# Editing a helical minibinder against YhbY

The target was YhbY from Electrothrix, an RNA-binding protein involved in ribosome assembly.

Target sequence: MTTEKESKKNKKPQVNLNGRQNKYLRGLGHHVDPIVYVGKEGISENVVQSVLDALRTRELIKVKLGQNCEVPKKEAAEHLAKDSGAALVQLIGKMVLLYMPNKKLDREQRIVLPK

Starting binder, 73 residues in two helices: DEYEFIDYLEEFFDEEFDFFDEIEEIIIRRIEGAGDNSEEREELERELQEFEEFAERFYEWYDEFMKYLARQD

The two are predicted to dock like this:
Amino acid sequence: MTTEKESKKNKKPQVNLNGRQNKYLRGLGHHVDPIVYVGKEGISENVVQSVLDALRTRELIKVKLGQNCEVPKKEAAEHLAKDSGAALVQLIGKMVLLYMPNKKLDREQRIVLPK
Amino acid sequence: DEYEFIDYLEEFFDEEFDFFDEIEEIIIRRIEGAGDNSEEREELERELQEFEEFAERFYEWYDEFMKYLARQD
């Protein structure tokens, strides 16, 4: 537990979802096209920044892991969620679905999660 | 129940996608065990590409299928 405290200093708060919320977001995710791509560099600071930039204007985004991404896809998905603070909603094939609430968006742009 | 059917489909396809992941991992491990530039490695890499192309078409079909079901509310 001490190690977790020490690492939290540089770590964004982690979004947590219950099962109903996750299922709801997965349904919405079928309409989302990927807008961030991960290549041979893997999960770099630039990739994490691209995810954060995308989450600034959208609460639900999809990341595609390229064929040249050498990081195992489950590790890559968990890494992206951890470093961005977003919830990992779904991993299907090479597609990673991430959610992060953004209170700065207009109410019409925000996703209303089920309780 | 419509909700129960959709839930069942999602659970069913989650298992199928796990199976796709297992197949991919098996092929990748065999590639890692093959010698560089060997005929065996080249054949396995071609098999991997073919499987990934098949899986990608399946994932695209699944997205369209789930969107269609959502419109049938």
């Amino acid at each position: 537990m001490t190690t977790e405290k020490e690492s939290k200093k540089n770590k964004k708060p982690q979004v947590n979802l219950n099962g109903r919320q996750n299922k709801y977001l997965r349904g919405l995710g079928h309409h989302v096209d990927p807008i961030v791509y991960v290549g041979k560099e893997g999960i770099s600071e630039n990739v994490v920044q691209s995810v954060l930039d995308a989450l600034r204007t959208r609460e639900l985004i999809k990341v595609k892991l390229g064929q040249n991404c050498e990081v195992p896809k489950k590790e890559a998905a968990e890494h992206l969620a951890k470093d961005s603070g977003a919830a990992l909603v779904q991993l299907i094939g090479k597609m990673v679905l991430l959610y992060m609430p953004n209170k700065k968006l207009d109410r019409e742009q925000r996703i209303v999660l089920p309780k | 129940d419509e909700y129960e059917f959709i839930d069942y489909l999602e659970e069913f396809f989650d298992e199928e996608f796990d199976f796709f992941d297992e197949i991919e991992e098996i092929i990748i491990r065999r590639i890692e065990g093959a010698g560089d530039n060997s005929e065996e490695r080249e054949e396995l890499e071609r098999e991997l590409q073919e499987f990934e192309e098949f899986a990608e078409r399946f994932y695209e079909w699944y997205d369209e299928f789930m969107k269609y079901l959502a419109r049938q509310d």

The site on YhbY spanned a helix bearing Lys23, Arg26, Gly27, His30 and His31, and strands bearing Lys62, Lys64, Gln90, Leu91, Ile92 and Met95. It also took in Lys73 on another helix and the loop residues Gln67, Glu70, Gly93 and Lys94.

All structures and binding effects here were inferred by computation, not observed in experiments. Each candidate was made from, and compared with, the best design so far, called the reference. The first reference was the starting binder, which could not be placed reliably on the target.

## The two binder helices

The first candidate combined E56L, Y59P and K67I in helix 2, and its predicted binding was weaker. Neither it nor the reference had dependable contacts to compare. Proline lacks the backbone NH that a helix needs, so Pro59 may have disturbed the fold.

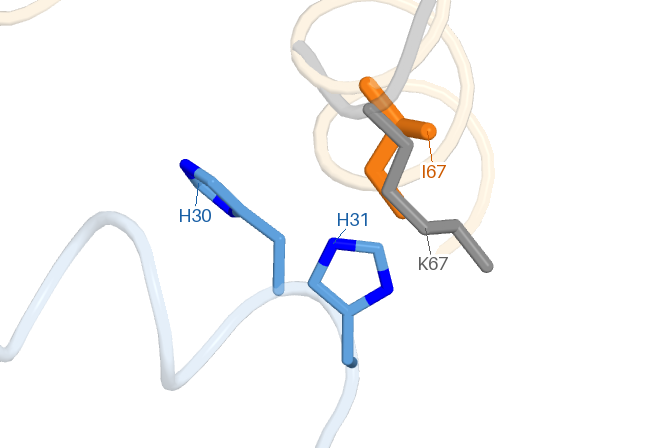
K67I near target His30 and His31, with the old side chain gray, the new one orange and target residues blue. In every panel, a dashed line is a polar contact in that particular model; the text follows the consensus of the predictions, so the two can differ.

D14E with E56P gave a poorer predicted binder. The first edit only lengthened an acid in helix 1, while the second put proline inside helix 2. Placement stayed uncertain, so contacts offered no explanation.

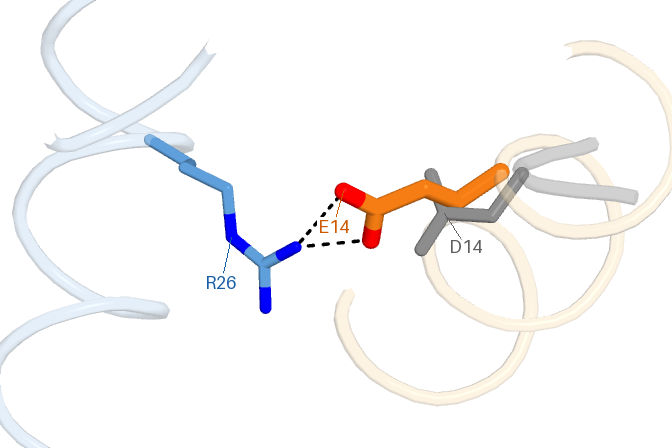
D14E beside target Arg26.

F17L and D63Q together were disfavored by the calculation. They removed an aromatic ring from helix 1 and a negative charge from helix 2, but without a settled arrangement neither loss could be assessed.

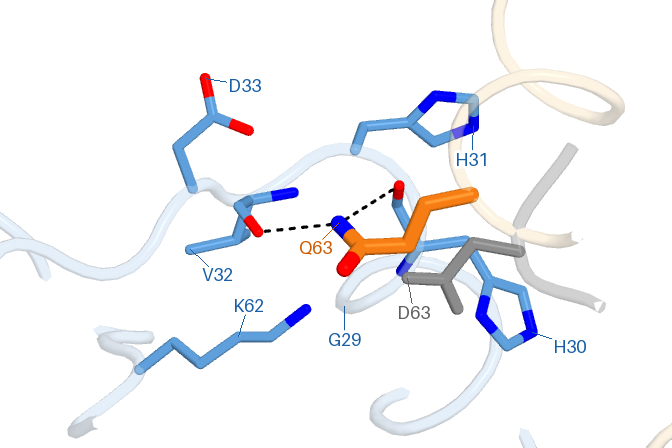
D63Q with target His30, His31 and Lys62 among its neighbors.

The candidate carrying E10Q, E24L and M66L was inferior by the score and again had no clear position. Removing two acids may have lessened attraction to this lysine-rich target.

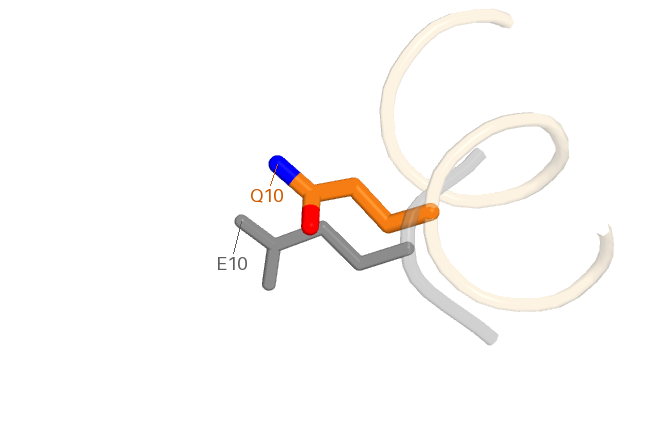
E10Q in an overlay of the binders, with no target residue near enough to draw.

With Y59Q, Y62H and K67T, the binder was predicted to bind more weakly. Helix 2 exchanged two tyrosines and a lysine for smaller polar residues, though the model was too uncertain to show what that cost.

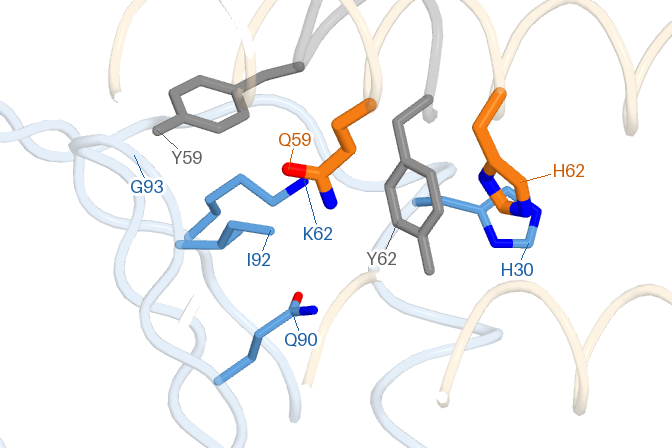
Y59Q and Y62H near target His30, Lys62, Gln90 and Ile92.

Pairing E56L with Y62P also weakened predicted binding and left the placement unresolved. Every proline tried within helix 2 had now accompanied a loss, consistent with a need for an intact helix.

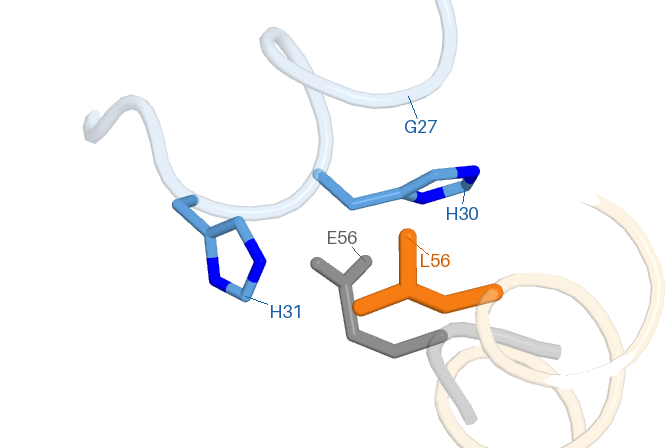
E56L in an overlay, near target Gly27, His30 and His31.

Y3D and E24M, both in helix 1, made a better predicted binder, which became the reference. The complex now had a well-defined arrangement, with binder Asp3 against target Lys23 and binder Met24 against target Gln67. An acid plausibly suited the lysine, while methionine offered a flexible, uncharged packing surface. Either edit, or both, could have been responsible.

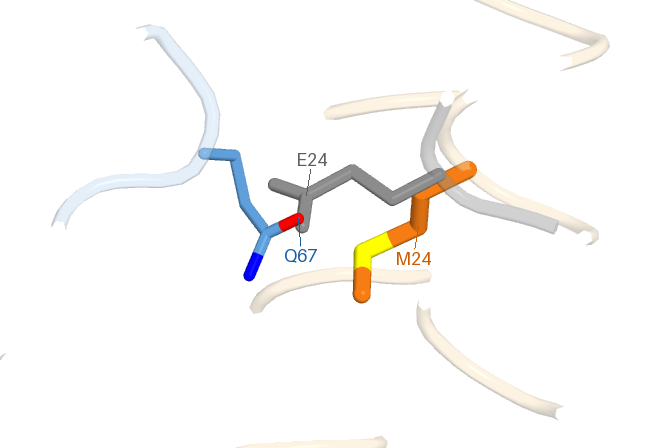
E24M in an overlay, beside target Gln67.

## The surface around target Ile92

F17K, Y62W and M66R made predicted binding much weaker. In the reference, binder Phe17 lay against target Ile92 and Gly93, binder Tyr62 against target His30 and Ile92, and binder Met66 against that same histidine. The candidate could no longer be placed reliably. Putting two charges and a larger ring into these packing positions probably spoiled their fit.

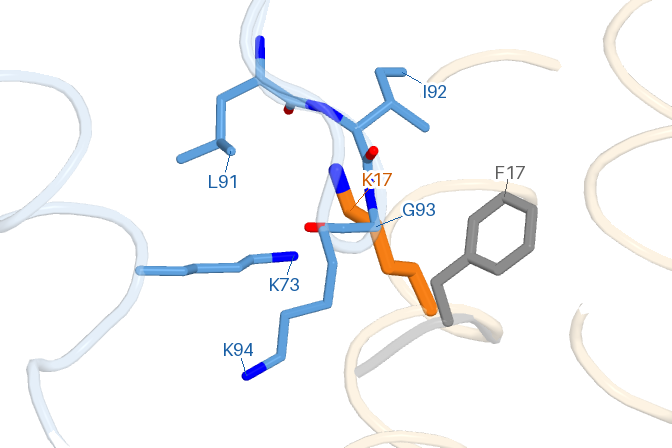
F17K in an overlay, near target Lys73, Ile92, Gly93 and Lys94.

The set D7E, E10M, D14I and I28N was strongly disfavored by the calculation. Binder Asp7 and Glu10 had formed salt bridges with target Arg26. Binder Asp14 had paired with target Lys73 and hydrogen-bonded to the target's Gly93 backbone, whereas binder Ile28 only grazed target Gln67. The defined arrangement vanished, perhaps because nonpolar residues at positions 10 and 14 could not replace those charge pairs.

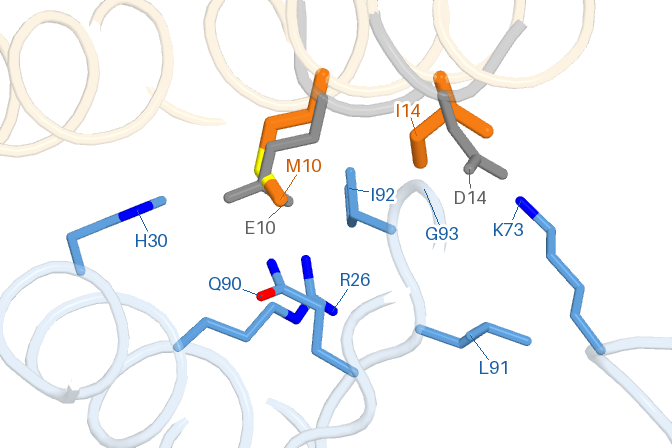
E10M and D14I in an overlay, near target Arg26, Lys73, Ile92 and Gly93.

E10W with D21F produced a far poorer predicted binder, with no trustworthy placement. Binder Glu10 had touched target Ile92 as well as pairing with Arg26, and binder Asp21 had rested on target Lys94. Bulky aromatic rings seemed poor substitutes for acids beside these basic residues.

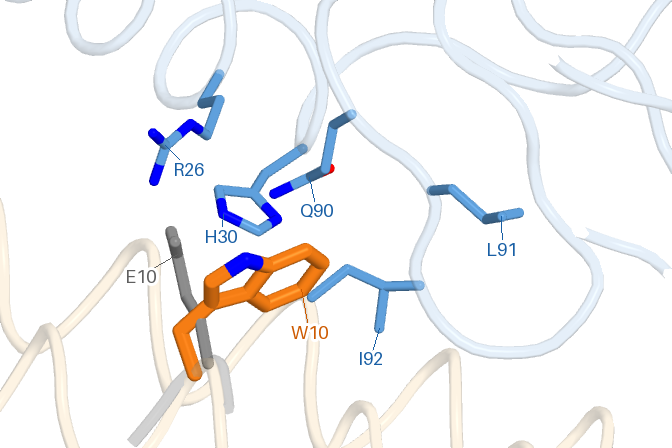
E10W in an overlay, near target Arg26, His30, Gln90 and Ile92.

F17Y and E52D were predicted to make the design bind more weakly, and its position became uncertain. Tyrosine added a hydroxyl to the ring that had covered target Ile92 and Gly93, while aspartate shortened the side chain that had reached target Gln67. Either a poorly accommodated hydroxyl or lost reach could have mattered.

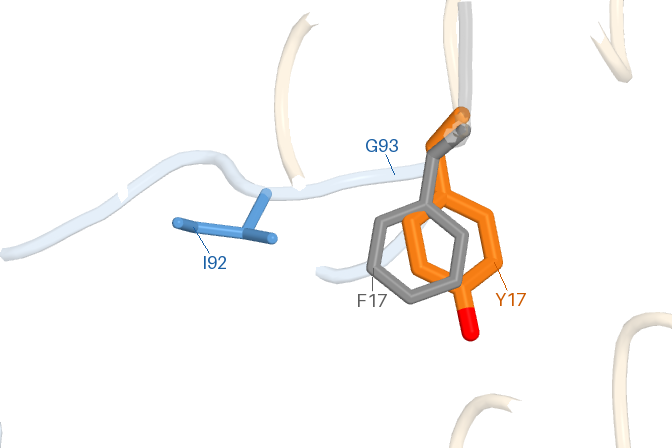
F17Y in an overlay, beside target Ile92 and Gly93.

The candidate with F17M, D21N, E56H and Y62R was far inferior by the score. It gave up both rings that had met target Ile92, the acid beside target Lys94, and the glutamate that had formed a salt bridge with target Lys64. No reliable new contacts could be assigned, and these losses could not be separated.

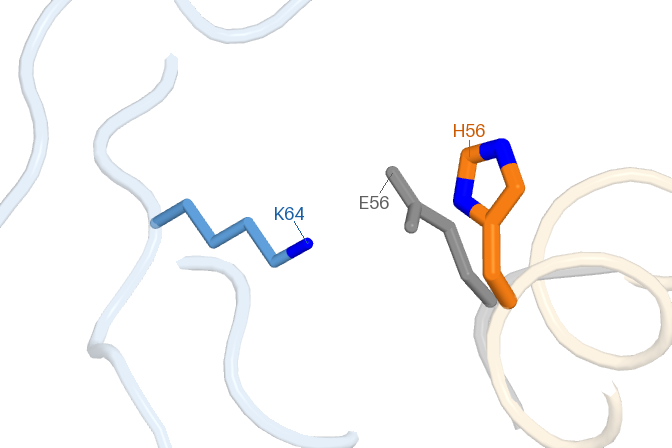
E56H in an overlay, beside target Lys64.

## The end of helix 2 and target His30

D21E, D63F and A70Y together gave weaker predicted binding and an unresolved complex. Binder Asp21 had touched target Lys94, and binder Ala70 had no lasting partner. Binder Asp63, however, had hydrogen-bonded to target His30 and formed a salt bridge with target Lys62. A phenylalanine side chain could do neither, making D63F the likeliest liability.

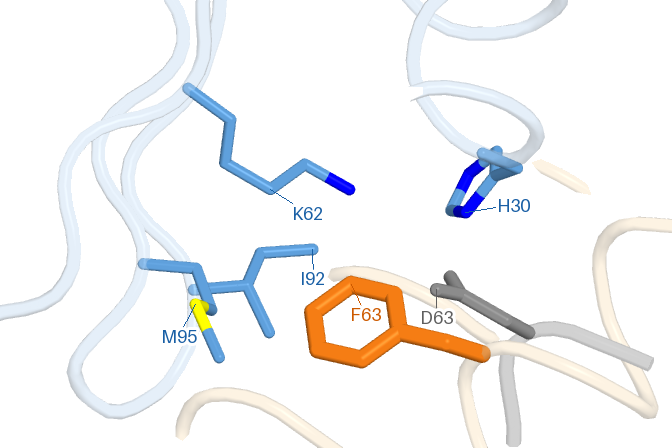
D63F among target His30, Lys62, Ile92 and Met95.

With E32K, W61I and A70Y, the binder was predicted to bind much more tightly, and all three edits were carried forward. Where alanine had made no steady contact, binder Tyr70 spread across target Lys23, Arg26, Gly27 and His30. Glycine's lack of a side chain probably left room for the ring on this helix. Binder positions 32 and 61 had no persistent target contacts before or after, and a hydrogen bond from binder Tyr59 to target Lys62 was lost. The contacts pointed to Tyr70, although it was never tested alone.

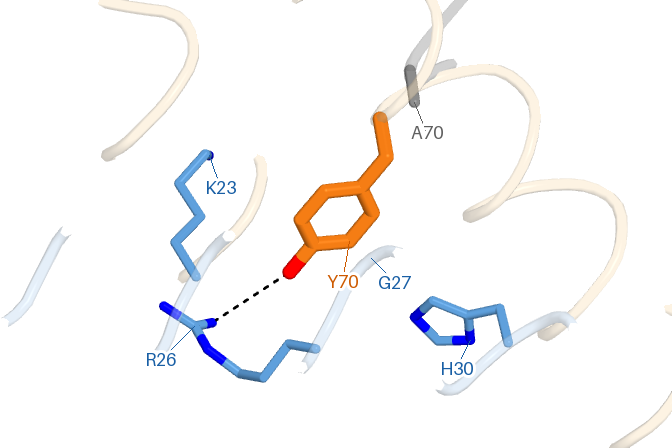
A70Y beside target Lys23, Arg26, Gly27 and His30.

Next came D21E, G35P, K67R and D73L, which were favored by the calculation and entered the reference. The longer binder Glu21 kept its contact with target Lys94 and reached target Lys73 for a salt bridge. Binder Arg67 still lay against target His30 and His31, adding a hydrogen bond to the His30 backbone. The two loop edits made no regular contact with YhbY.

Elsewhere, binder Asp3 gained a backbone hydrogen bond and Asp7 a salt bridge, both with target Lys23. Binder Glu10 traded a hydrogen bond to target Gln90 for contact with Ile92. The added polar interactions may jointly have explained the gain.

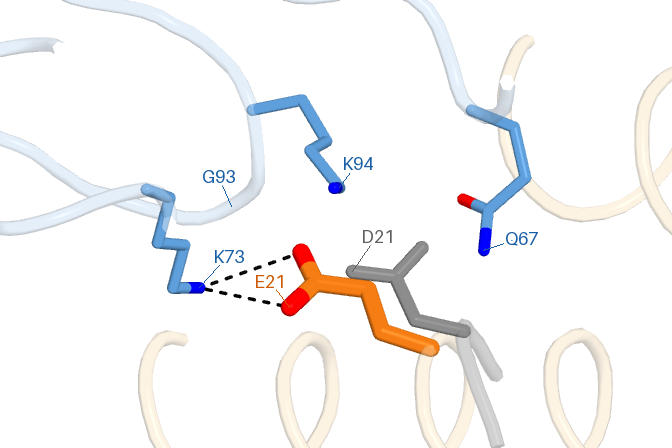
D21E near target Gln67, Lys73, Gly93 and Lys94.

## Helix 2 across the target strands

I6A with Y59F yielded a poorer predicted binder. Binder Ile6 had leaned on target Lys23, which alanine scarcely reached, and binder Asp3 lost its salt bridge to that lysine. Binder Phe59 preserved the contact with target Met95 but lacked tyrosine's hydroxyl. New hydrogen bonds from binder Glu10 to target His30 and Gln90 apparently did not compensate.

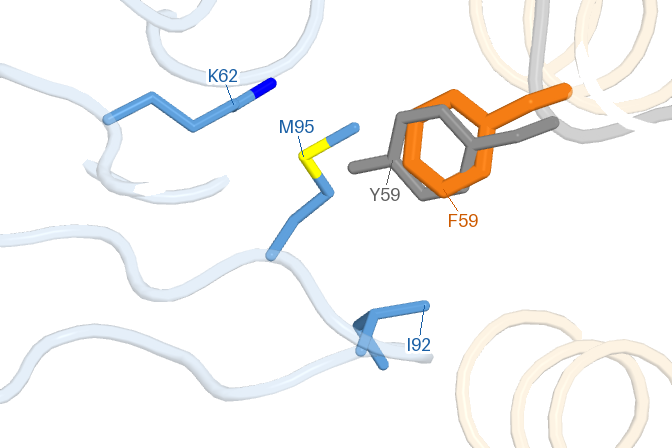
Y59F near target Lys62, Ile92 and Met95.

D14S and Y62K strengthened predicted binding, and both were kept. Binder Asp14 had by then retained only its contact with target Ile92, and serine just brushed that residue and Leu91. Binder Lys62 gave up tyrosine's contact with target Ile92 but stayed against His30 and hydrogen-bonded to it. It also sat near the target's own Lys62, a potentially repulsive pairing. That cost may have been offset as binder Glu10 hydrogen-bonded to target His30, binder Glu52 met target Gln67, and binder Tyr59 settled against target Ile92.

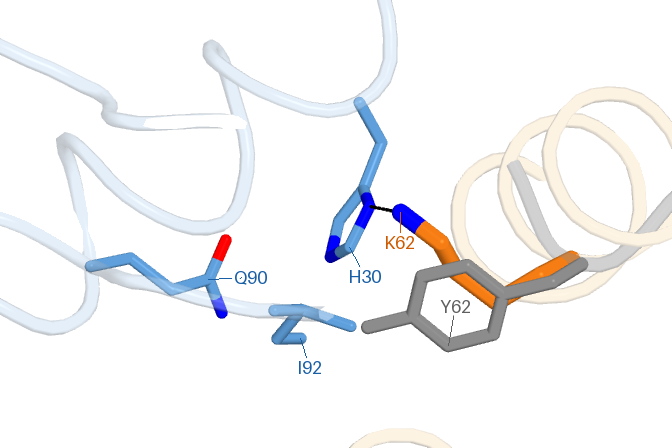
Y62K near target His30, Gln90 and Ile92.

E52D and D63F left predicted binding much weaker, with no dependable placement. Binder Glu52 had reached target Gln67, while binder Asp63 had engaged target His30 and Lys62. Each edit had appeared in an earlier losing candidate, suggesting that length at position 52 and an acid at 63 mattered, though neither was isolated.

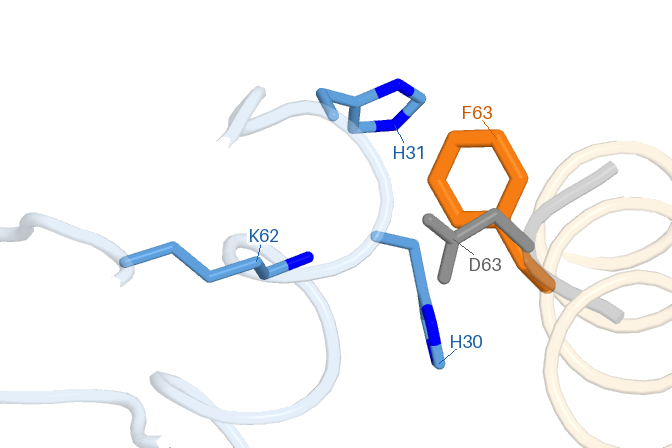
D63F near target His30, His31 and Lys62.

## The whole interface

The best design was the reference established by D14S and Y62K. It also carried Y3D, D21E, E24M, E32K, G35P, W61I, K67R, A70Y and D73L. It was a far better predicted binder than the start, with a confidently modelled interface.

Final sequence: DEDEFIDYLEEFFSEEFDFFEEIMEIIIRRIKGAPDNSEEREELERELQEFEEFAERFYEIKDEFMRYLYRQL

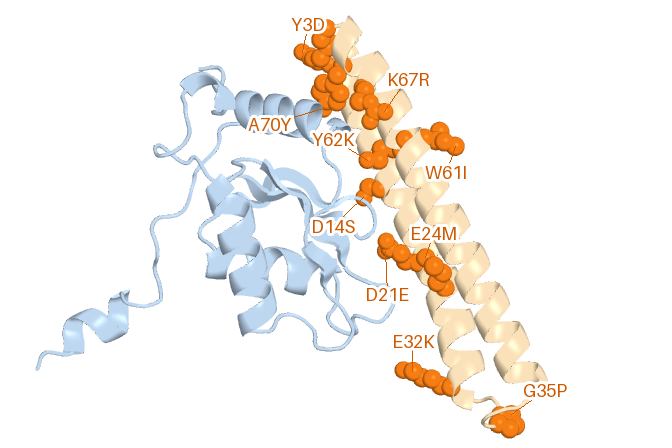
The final complex, with the target pale blue, the binder pale orange and side chains that differ from the start as orange spheres.

The predictions favored acids facing YhbY's basic residues. Binder Asp3, Asp7 and Glu10 served target Lys23 and Arg26, and binder Asp18 and Glu21 paired with target Lys73. On helix 2, Glu56 met target Lys64 and Asp63 met target Lys62. Binder Lys32 supplied the reverse pairing, with target Glu70, in the final model.

For packing, the favored design placed Phe17 over target Ile92 and Gly93, Tyr59 over target Ile92 and Met95, and Tyr70 over target Gly27. Its nonpolar Ile6 covered target Lys23, while Met24 and Ile28 joined Glu52 at target Gln67. Around target His30, it combined Met66 with side chains able to hydrogen-bond at binder positions 10, 62, 63 and 67.

Because edits always came in groups, the cautions remained inferences. The predictions argued against proline within helix 2, replacing binder Phe17, shortening binder Ile6 or Glu52, and putting nonpolar side chains in place of the binder's acids at positions 10, 21 and 63.